# Nanobody mutations against an Oligoflexus glutathione peroxidase

The target is a glutathione peroxidase from Oligoflexus, possibly a single domain of it.

Target sequence: MKNLVLALTLMLSSASGLSSEKFHALKYTSIQGKEQSLSAWQGKVLLVVNTASECGYTSQYEGLEKLHKKYQAKGFTVIGFPSPSFDQELKTDKEVAEFCKLRYGVTFPLAKRVSVKGKDIDPVFDYLTRNAPEKGAVKWNFEKFLVDRKGRVVGRYPSSVKPEELATAIEKQLQ

The binder is a 113-residue nanobody, numbered sequentially along its chain rather than by an antibody scheme.

Starting design: QVQLQESGGGLVQPGGSLRLSCAASGTTLSRGINGWYRQAPGKERELVASITSDGFTIYAESVEGRFTISRDNVKNTLYLQMNSLKPEDTAMYYCRDLRRGSWGQGTQVTVSS

Co-folded model of the target and the binder:
Amino acid sequence: MKNLVLALTLMLSSASGLSSEKFHALKYTSIQGKEQSLSAWQGKVLLVVNTASECGYTSQYEGLEKLHKKYQAKGFTVIGFPSPSFDQELKTDKEVAEFCKLRYGVTFPLAKRVSVKGKDIDPVFDYLTRNAPEKGAVKWNFEKFLVDRKGRVVGRYPSSVKPEELATAIEKQLQ
Amino acid sequence: QVQLQESGGGLVQPGGSLRLSCAASGTTLSRGINGWYRQAPGKERELVASITSDGFTIYAESVEGRFTISRDNVKNTLYLQMNSLKPEDTAMYYCRDLRRGSWGQGTQVTVSS
């Protein structure tokens, strides 16, 4: 009497978490010169912004600081990437850090000055521009990339979108 | 070619005043951030005051209330009015065009009795 039940070989493949693993494996150097891993931000919502000190949009630092303070306790962080790529940034990291603190009271993390376009693009910005809902090179200062708790780039906002317009999008990701 | 020429330094007693000037050429100061920095012997160069293109002023904590930065856009000249001077203010004072990254050659301020 043969009751041979076919052995079901179930190969479970998981594609989950690939995007978050790649993003959180990236590093940046802080404006104080310290290497930082984005893995420290796993489980947090991030707004990543390329910045400059002498741009027509530089007053957006005020709104970015307000977002940071309002949502930080809920697992949100702004991270600024000062960049000379559009010829409107100060020449040194020290001057950028002093300006941001003294002029705008910035308390959110800043990277060192990096390129955000071209062949010398910073790896974080290379990832963001390749993985955002709207792909393509950064076009100006104060573009904003919203990254969810799993490291997925879920929003991209041009320079003309003010930080105060992003509260609803941030709250959605914090849920 | 950006050129920044400081003047107005000197020897002064504690409690005294000096006015520093920085005449600029090859740049328009009103279109960028400009500042005064100082360097005491054996110390790093530090920010004293800066002024933005729209006229916002920034002061180091150690000089706030005693020093005033201003800019004359007609003369293309940056000023630092220094009042209530202390021995700790003794340093070489430098003008900087922060946008271009240019430095002047400096003017010495010495505060001693």

The target site combines helical residues (Lys94, Glu95, Glu98, Phe99, Leu102, Arg103) with loop residues (Ser53, Glu54, Leu90, Lys91, Thr92). All structures and outcomes here are computed rather than measured, with each effect drawn from a comparison of predicted interfaces.

At the start, Ile33 in the binder's CDR1 rests on target Glu54 and Phe99 and makes a backbone hydrogen bond to Glu54. In CDR2, Phe56 lies against target Arg103 and Ile58 against target Leu102. In CDR3, Arg96 forms a salt bridge with target Glu95, Leu98 meets target Leu90 and Glu95, and Arg99 leans on target Glu54. Each trial mutates the parent, meaning the best design so far.

## CDR3 and the acidic side of the site

Trial 1 makes I58M, R99L and G101R, and this variant is predicted to be a much weaker binder than the parent. It has no reliable pose, so its contacts cannot be read. Methionine is more flexible than the isoleucine that met target Leu102, leucine removes a positive charge beside target Glu54, and arginine adds one where glycine grazed target Lys91. Any of these could contribute.

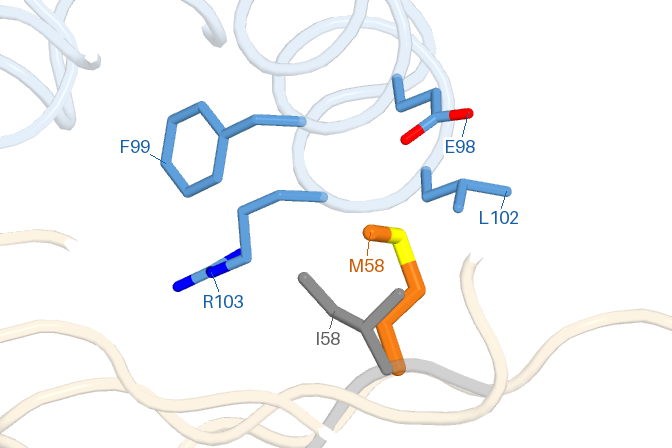
I58M overlaid on the parent's pose near target Phe99, Leu102 and Arg103, with the old side chain gray, the new one orange and target residues blue. The close-ups each come from a single predicted structure, whose polar contacts are dashed; the text goes by what most predictions agree on, which may be fewer bonds.

Trial 2, with F56H, L98G and R99Y, behaves in the model as a severely compromised binder. No dependable placement emerges. Glycine deletes the side chain that covered target Leu90 and Glu95, plausibly leaving a gap. Histidine offers target Arg103 a smaller, more polar ring, and tyrosine removes the charge next to target Glu54.

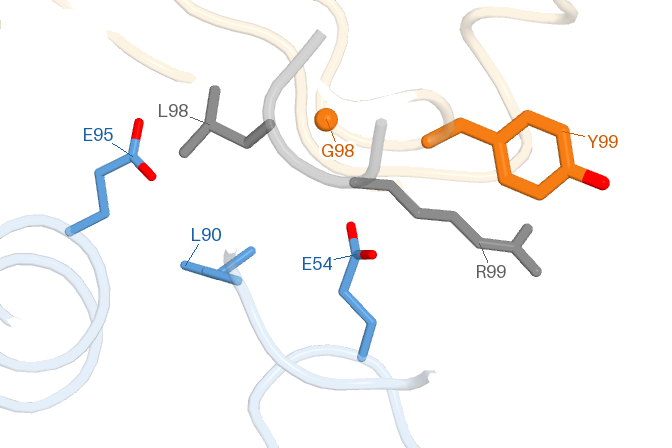
L98G and R99Y overlaid on the parent's pose, with target Glu54, Leu90 and Glu95.

Trial 3 combines T28I, R31K and L98F, which would seem to leave predicted affinity far lower. Binder Thr28 and Arg31, in CDR1, had no persistent contact with the target, while phenylalanine puts a rigid ring where leucine met target Leu90 and Glu95. With the pose unresolved, the contacts do not explain the loss.

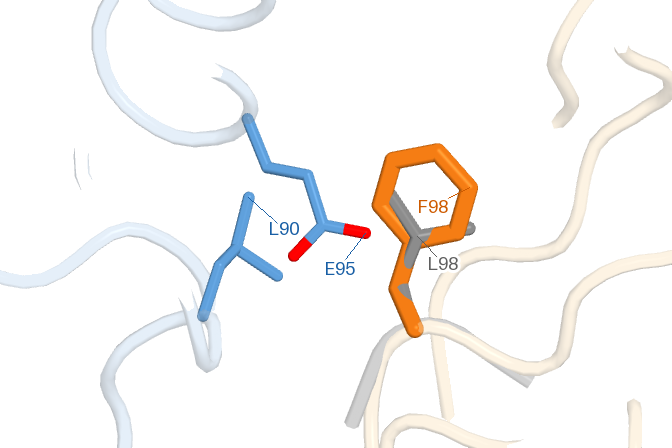
L98F beside target Leu90 and Glu95.

Trial 4 introduces T52V and L98E, and predicted affinity is sharply reduced. The variant finds no convincing position. Valine is close in shape to the CDR2 threonine that only brushed target Phe99. Glutamate seems the likelier problem, since it would place a negative charge between the target's nonpolar Leu90 and acidic Glu95.

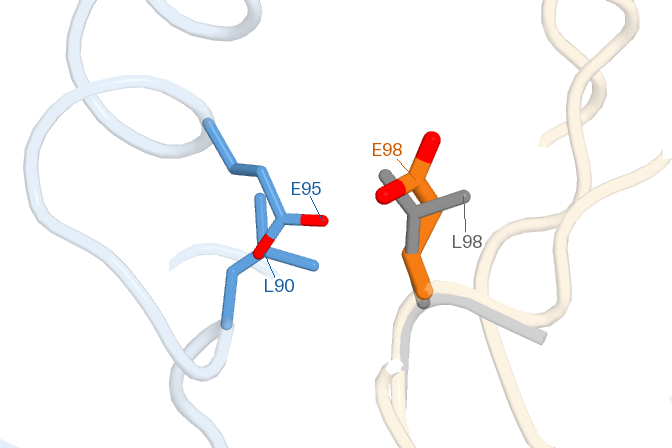
L98E beside target Leu90 and Glu95.

Trial 5 brings I58R, L98I and R99E, giving a variant expected to bind far more weakly than the parent. Its orientation is uncertain, but charge repulsion is plausible twice over. Binder Arg58 would replace a nonpolar contact on target Leu102, near positive Arg103, and binder Glu99 would face target Glu54. Isoleucine also shifts the branch point of the side chain that met target Leu90.

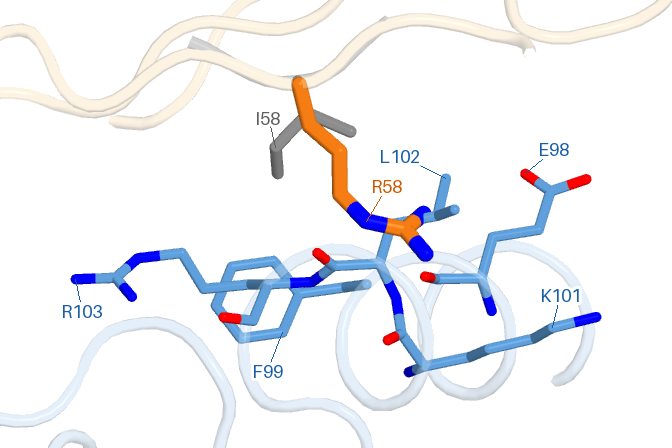
I58R overlaid on the parent's pose, with target Phe99, Lys101, Leu102 and Arg103.

## CDR1 and CDR2, from target Glu54 to Arg103

Trial 6 pairs G32A with F56E and is modelled as a badly impaired binder, with no settled pose. Glutamate might in principle pair with target Arg103, but it gives up the flat ring that lay against that residue. Alanine may also restrict the CDR1 backbone where glycine skimmed target Glu54.

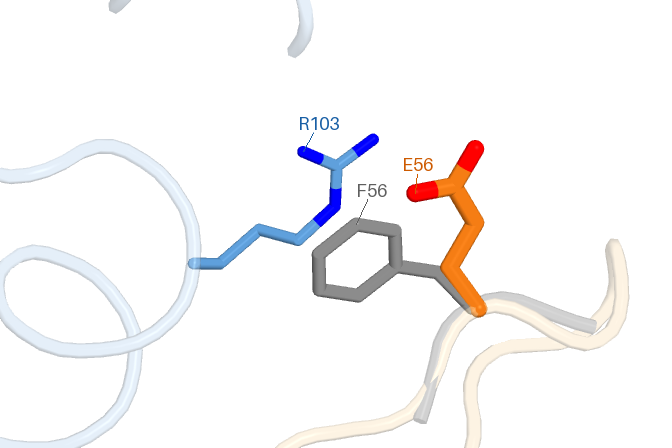
F56E overlaid on the parent's pose beside target Arg103.

Trial 7 applies F56L and G101S, which appear to leave computed affinity much lower. The model cannot place the binder with confidence. Leucine keeps position 56 hydrophobic but lacks an aromatic face for the guanidinium group of target Arg103. Serine could also alter the CDR3 backbone near target Lys91, so the ring's role is not isolated.

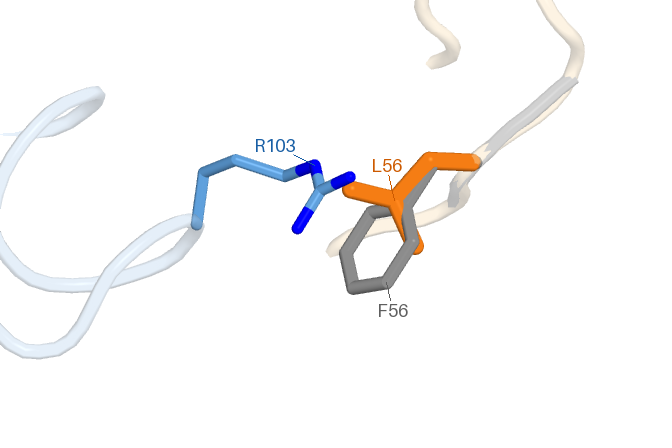
F56L overlaid on the parent's pose beside target Arg103.

Trial 8 makes G32D, I58V and R99Q. Predicted affinity is reduced, though less steeply than in the preceding trials, and the pose is again unreliable. Aspartate adds a negative charge near target Glu54 just as glutamine removes a positive one, probably a poor match for an acidic residue. Valine also shortens the side chain that reached target Leu102.

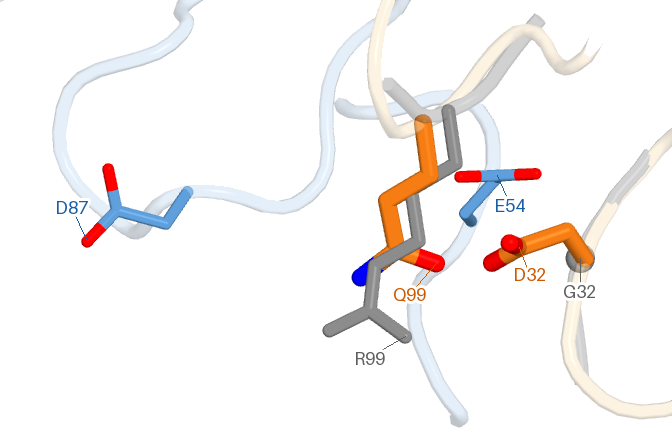
R99Q and G32D overlaid on the parent's pose, with target Glu54 and Asp87.

Trial 9 carries I33L and R100H, and the variant is predicted to be a far weaker binder than the parent. No trustworthy complex results. Binder Arg100 had only glancing contact with target Lys91, whereas Ile33 bridged target Glu54 and Phe99. Leucine has the same volume but branches farther from the backbone, which may matter in a close fit. The starting design is still the parent.

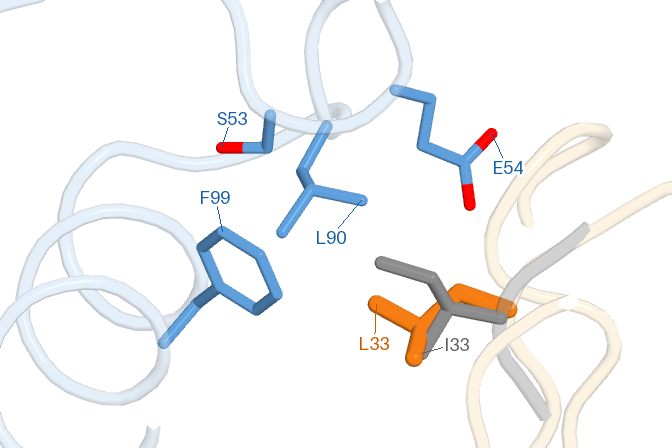
I33L among target Ser53, Glu54, Leu90 and Phe99.

## The surface around target Phe99

Trial 10, with T52F, F56Y and L98F, behaves in the model as an improved binder. Where threonine only brushed target Phe99, binder Phe52 now lies against both Phe99 and Arg103. Tyr56 keeps a ring on target Arg103. Phe98 retains target Glu95 and trades Leu90 for Phe99, which binder Ser50 now also meets.

Fuller burial of target Phe99 is a plausible reason for the gain, though no single mutation can be credited. L98F also featured in the loss in trial 3, so the accompanying mutations evidently matter. All three mutations carry forward into the new parent.

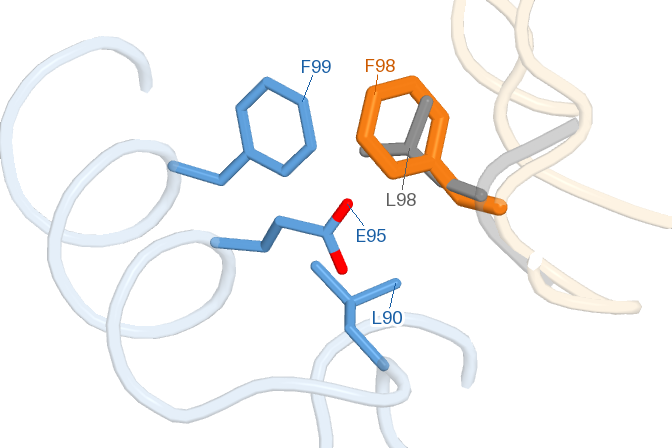
L98F with target Leu90, Glu95 and Phe99.

Trial 11 makes S50G and the reversion F98L, which would seem to leave predicted affinity higher. The restored Leu98 regains target Leu90 while keeping Glu95 and Phe99, and binder Ile33 now reaches Leu90 too. Gly50, in CDR2, has only faint contact with target Phe99, where serine had pressed against it. Removing that small polar side chain may let the nonpolar ones nearby settle closer. Both mutations carry forward, and this variant becomes the parent.

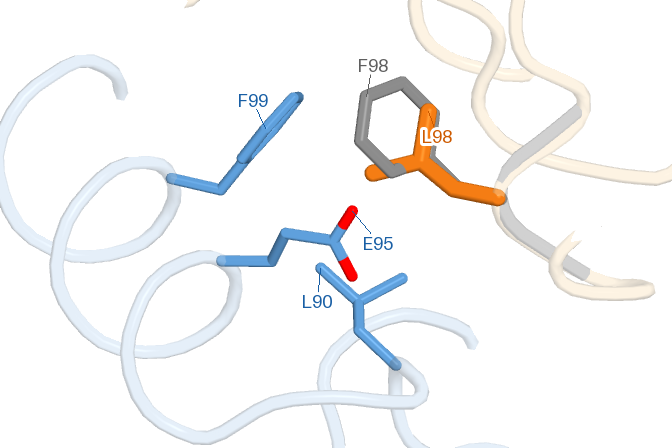
F98L with target Leu90, Glu95 and Phe99.

Trial 12 introduces F52N and Y56N, and predicted affinity is greatly reduced. The model no longer settles on a pose. Both CDR2 rings lay against target Arg103, and Phe52 also covered target Phe99. Small, polar asparagines probably cannot replace that broad surface, although the trial does not show which ring matters more.

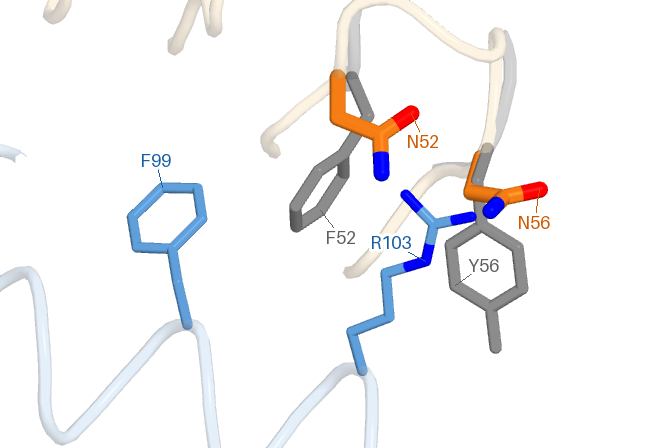
F52N and Y56N overlaid on the parent's pose, with target Phe99 and Arg103.

Trial 13 combines I33L with L98H, and the variant is expected to bind much more weakly than the parent. Yet Leu33 keeps the backbone hydrogen bond to target Glu54 and the packing on Glu54, Leu90 and Phe99. His98 keeps leucine's partners and even adds a hydrogen bond to target Glu95. The contacts do not account for the drop. Burying a polar ring against target Leu90 and Phe99 may be costly, and I33L has now appeared in both this loss and that of trial 9.

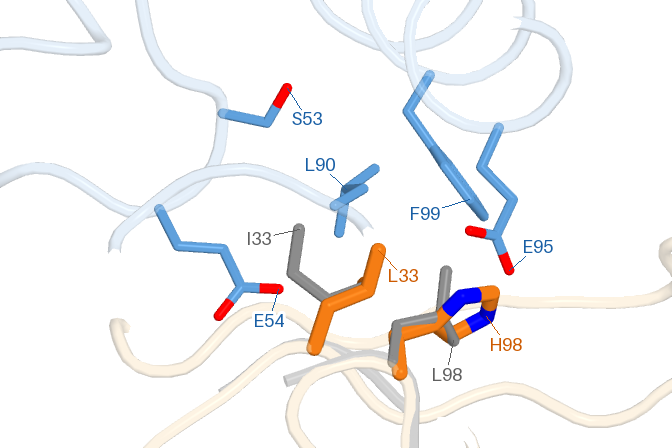
I33L and L98H among target Glu54, Leu90, Glu95 and Phe99.

Trial 14, with F52Y and L98Y, is modelled as a heavily compromised binder. Tyr52 still meets target Phe99 and Arg103, and Tyr98 still meets target Leu90, Glu95 and Phe99, so the contacts offer no explanation. Neither new hydroxyl gains a hydrogen bond to the target, and burying one without a partner could carry a penalty.

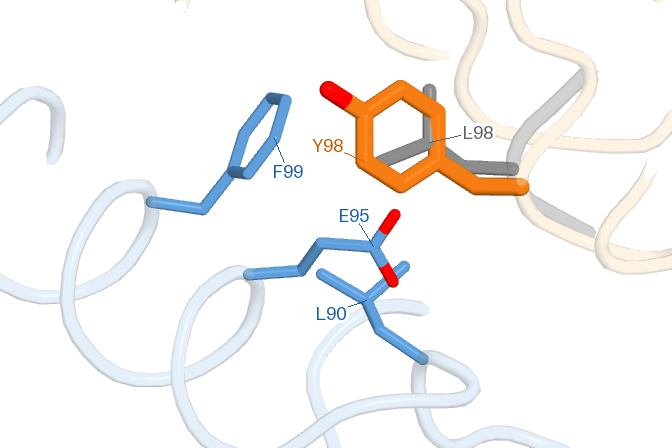
L98Y with target Leu90, Glu95 and Phe99.

Trial 15 applies G50S, Y56I and L98Y, which appear to leave computed affinity far lower. Ser50 again presses on target Phe99, Ile56 touches target Arg103 without a ring, and Tyr98 keeps leucine's partners. Elsewhere, binder Ile33 loses target Leu90, and framework Leu47 loses target Phe99. Added bulk at positions 50 and 98 may push these neighbours away, reversing the closer fit inferred in trial 11.

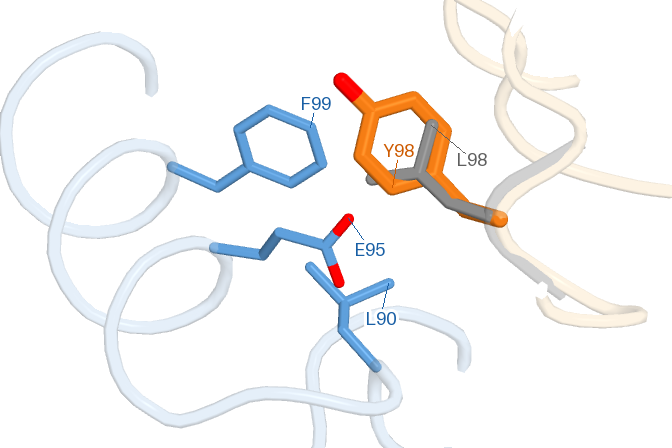
L98Y beside target Leu90, Glu95 and Phe99.

Trial 16 makes I33T and G50Y, and predicted affinity is sharply reduced, with no credible pose. Threonine keeps isoleucine's branching but offers less nonpolar surface to target Leu90 and Phe99. Tyrosine puts a large ring where glycine left room beside target Phe99, and may crowd it.

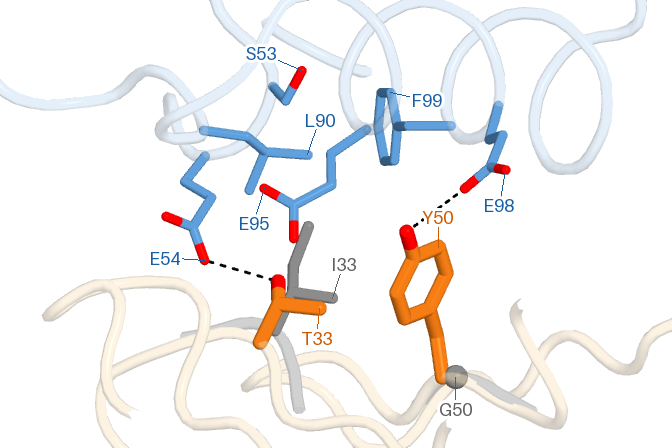
I33T and G50Y among target Glu54, Leu90, Glu95 and Phe99.

## What the target wants at its interface

The best design overall is the variant from trial 11, which differs from the start by S50G, T52F and F56Y. It is predicted to bind far better than the starting design, with a confidently modelled interface.

Final design: QVQLQESGGGLVQPGGSLRLSCAASGTTLSRGINGWYRQAPGKERELVAGIFSDGYTIYAESVEGRFTISRDNVKNTLYLQMNSLKPEDTAMYYCRDLRRGSWGQGTQVTVSS

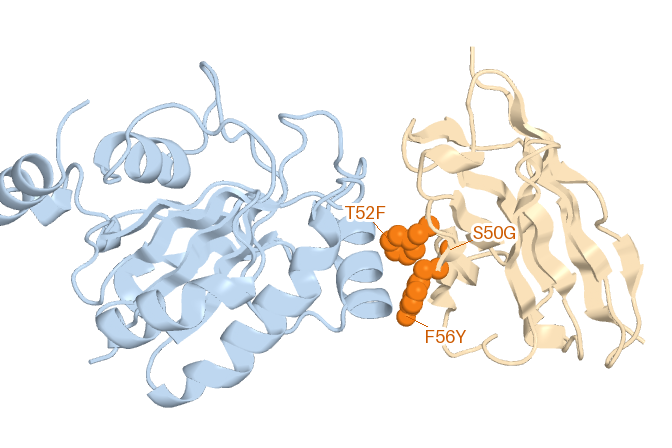
The whole final complex, with the target pale blue, the binder pale orange and the side chains that differ from the start as orange spheres.

The predictions favor a close, nonpolar enclosure of target Phe99, formed by binder Ile33, Leu47, Phe52, Ile58 and Leu98, with glycine leaving space at position 50. Ile33 and Leu98 also cover target Leu90, and Ile58 extends to target Leu102 and Arg103. Over Arg103, the preferred arrangement is phenylalanine at position 52 and a six-membered aromatic ring at 56, tyrosine in the best design.

Polar contacts complete the modelled interface. Binder Asp54 forms a salt bridge with target Arg103, Arg96 and framework Tyr37 hold target Glu95 by a salt bridge and a hydrogen bond, and the Ile33 backbone bonds to target Glu54. Asp54, Arg96 and Tyr37 were never mutated, so their importance is untested.

Because every trial changes several residues, the preference at any one position remains an inference. On that footing, the predictions favor keeping isoleucine at 33 and 58 and leucine at 98. They argue against bulk at 50, polar side chains at 52 and 98, losing the ring at 56, and new acidic residues facing target Glu54 or Glu95.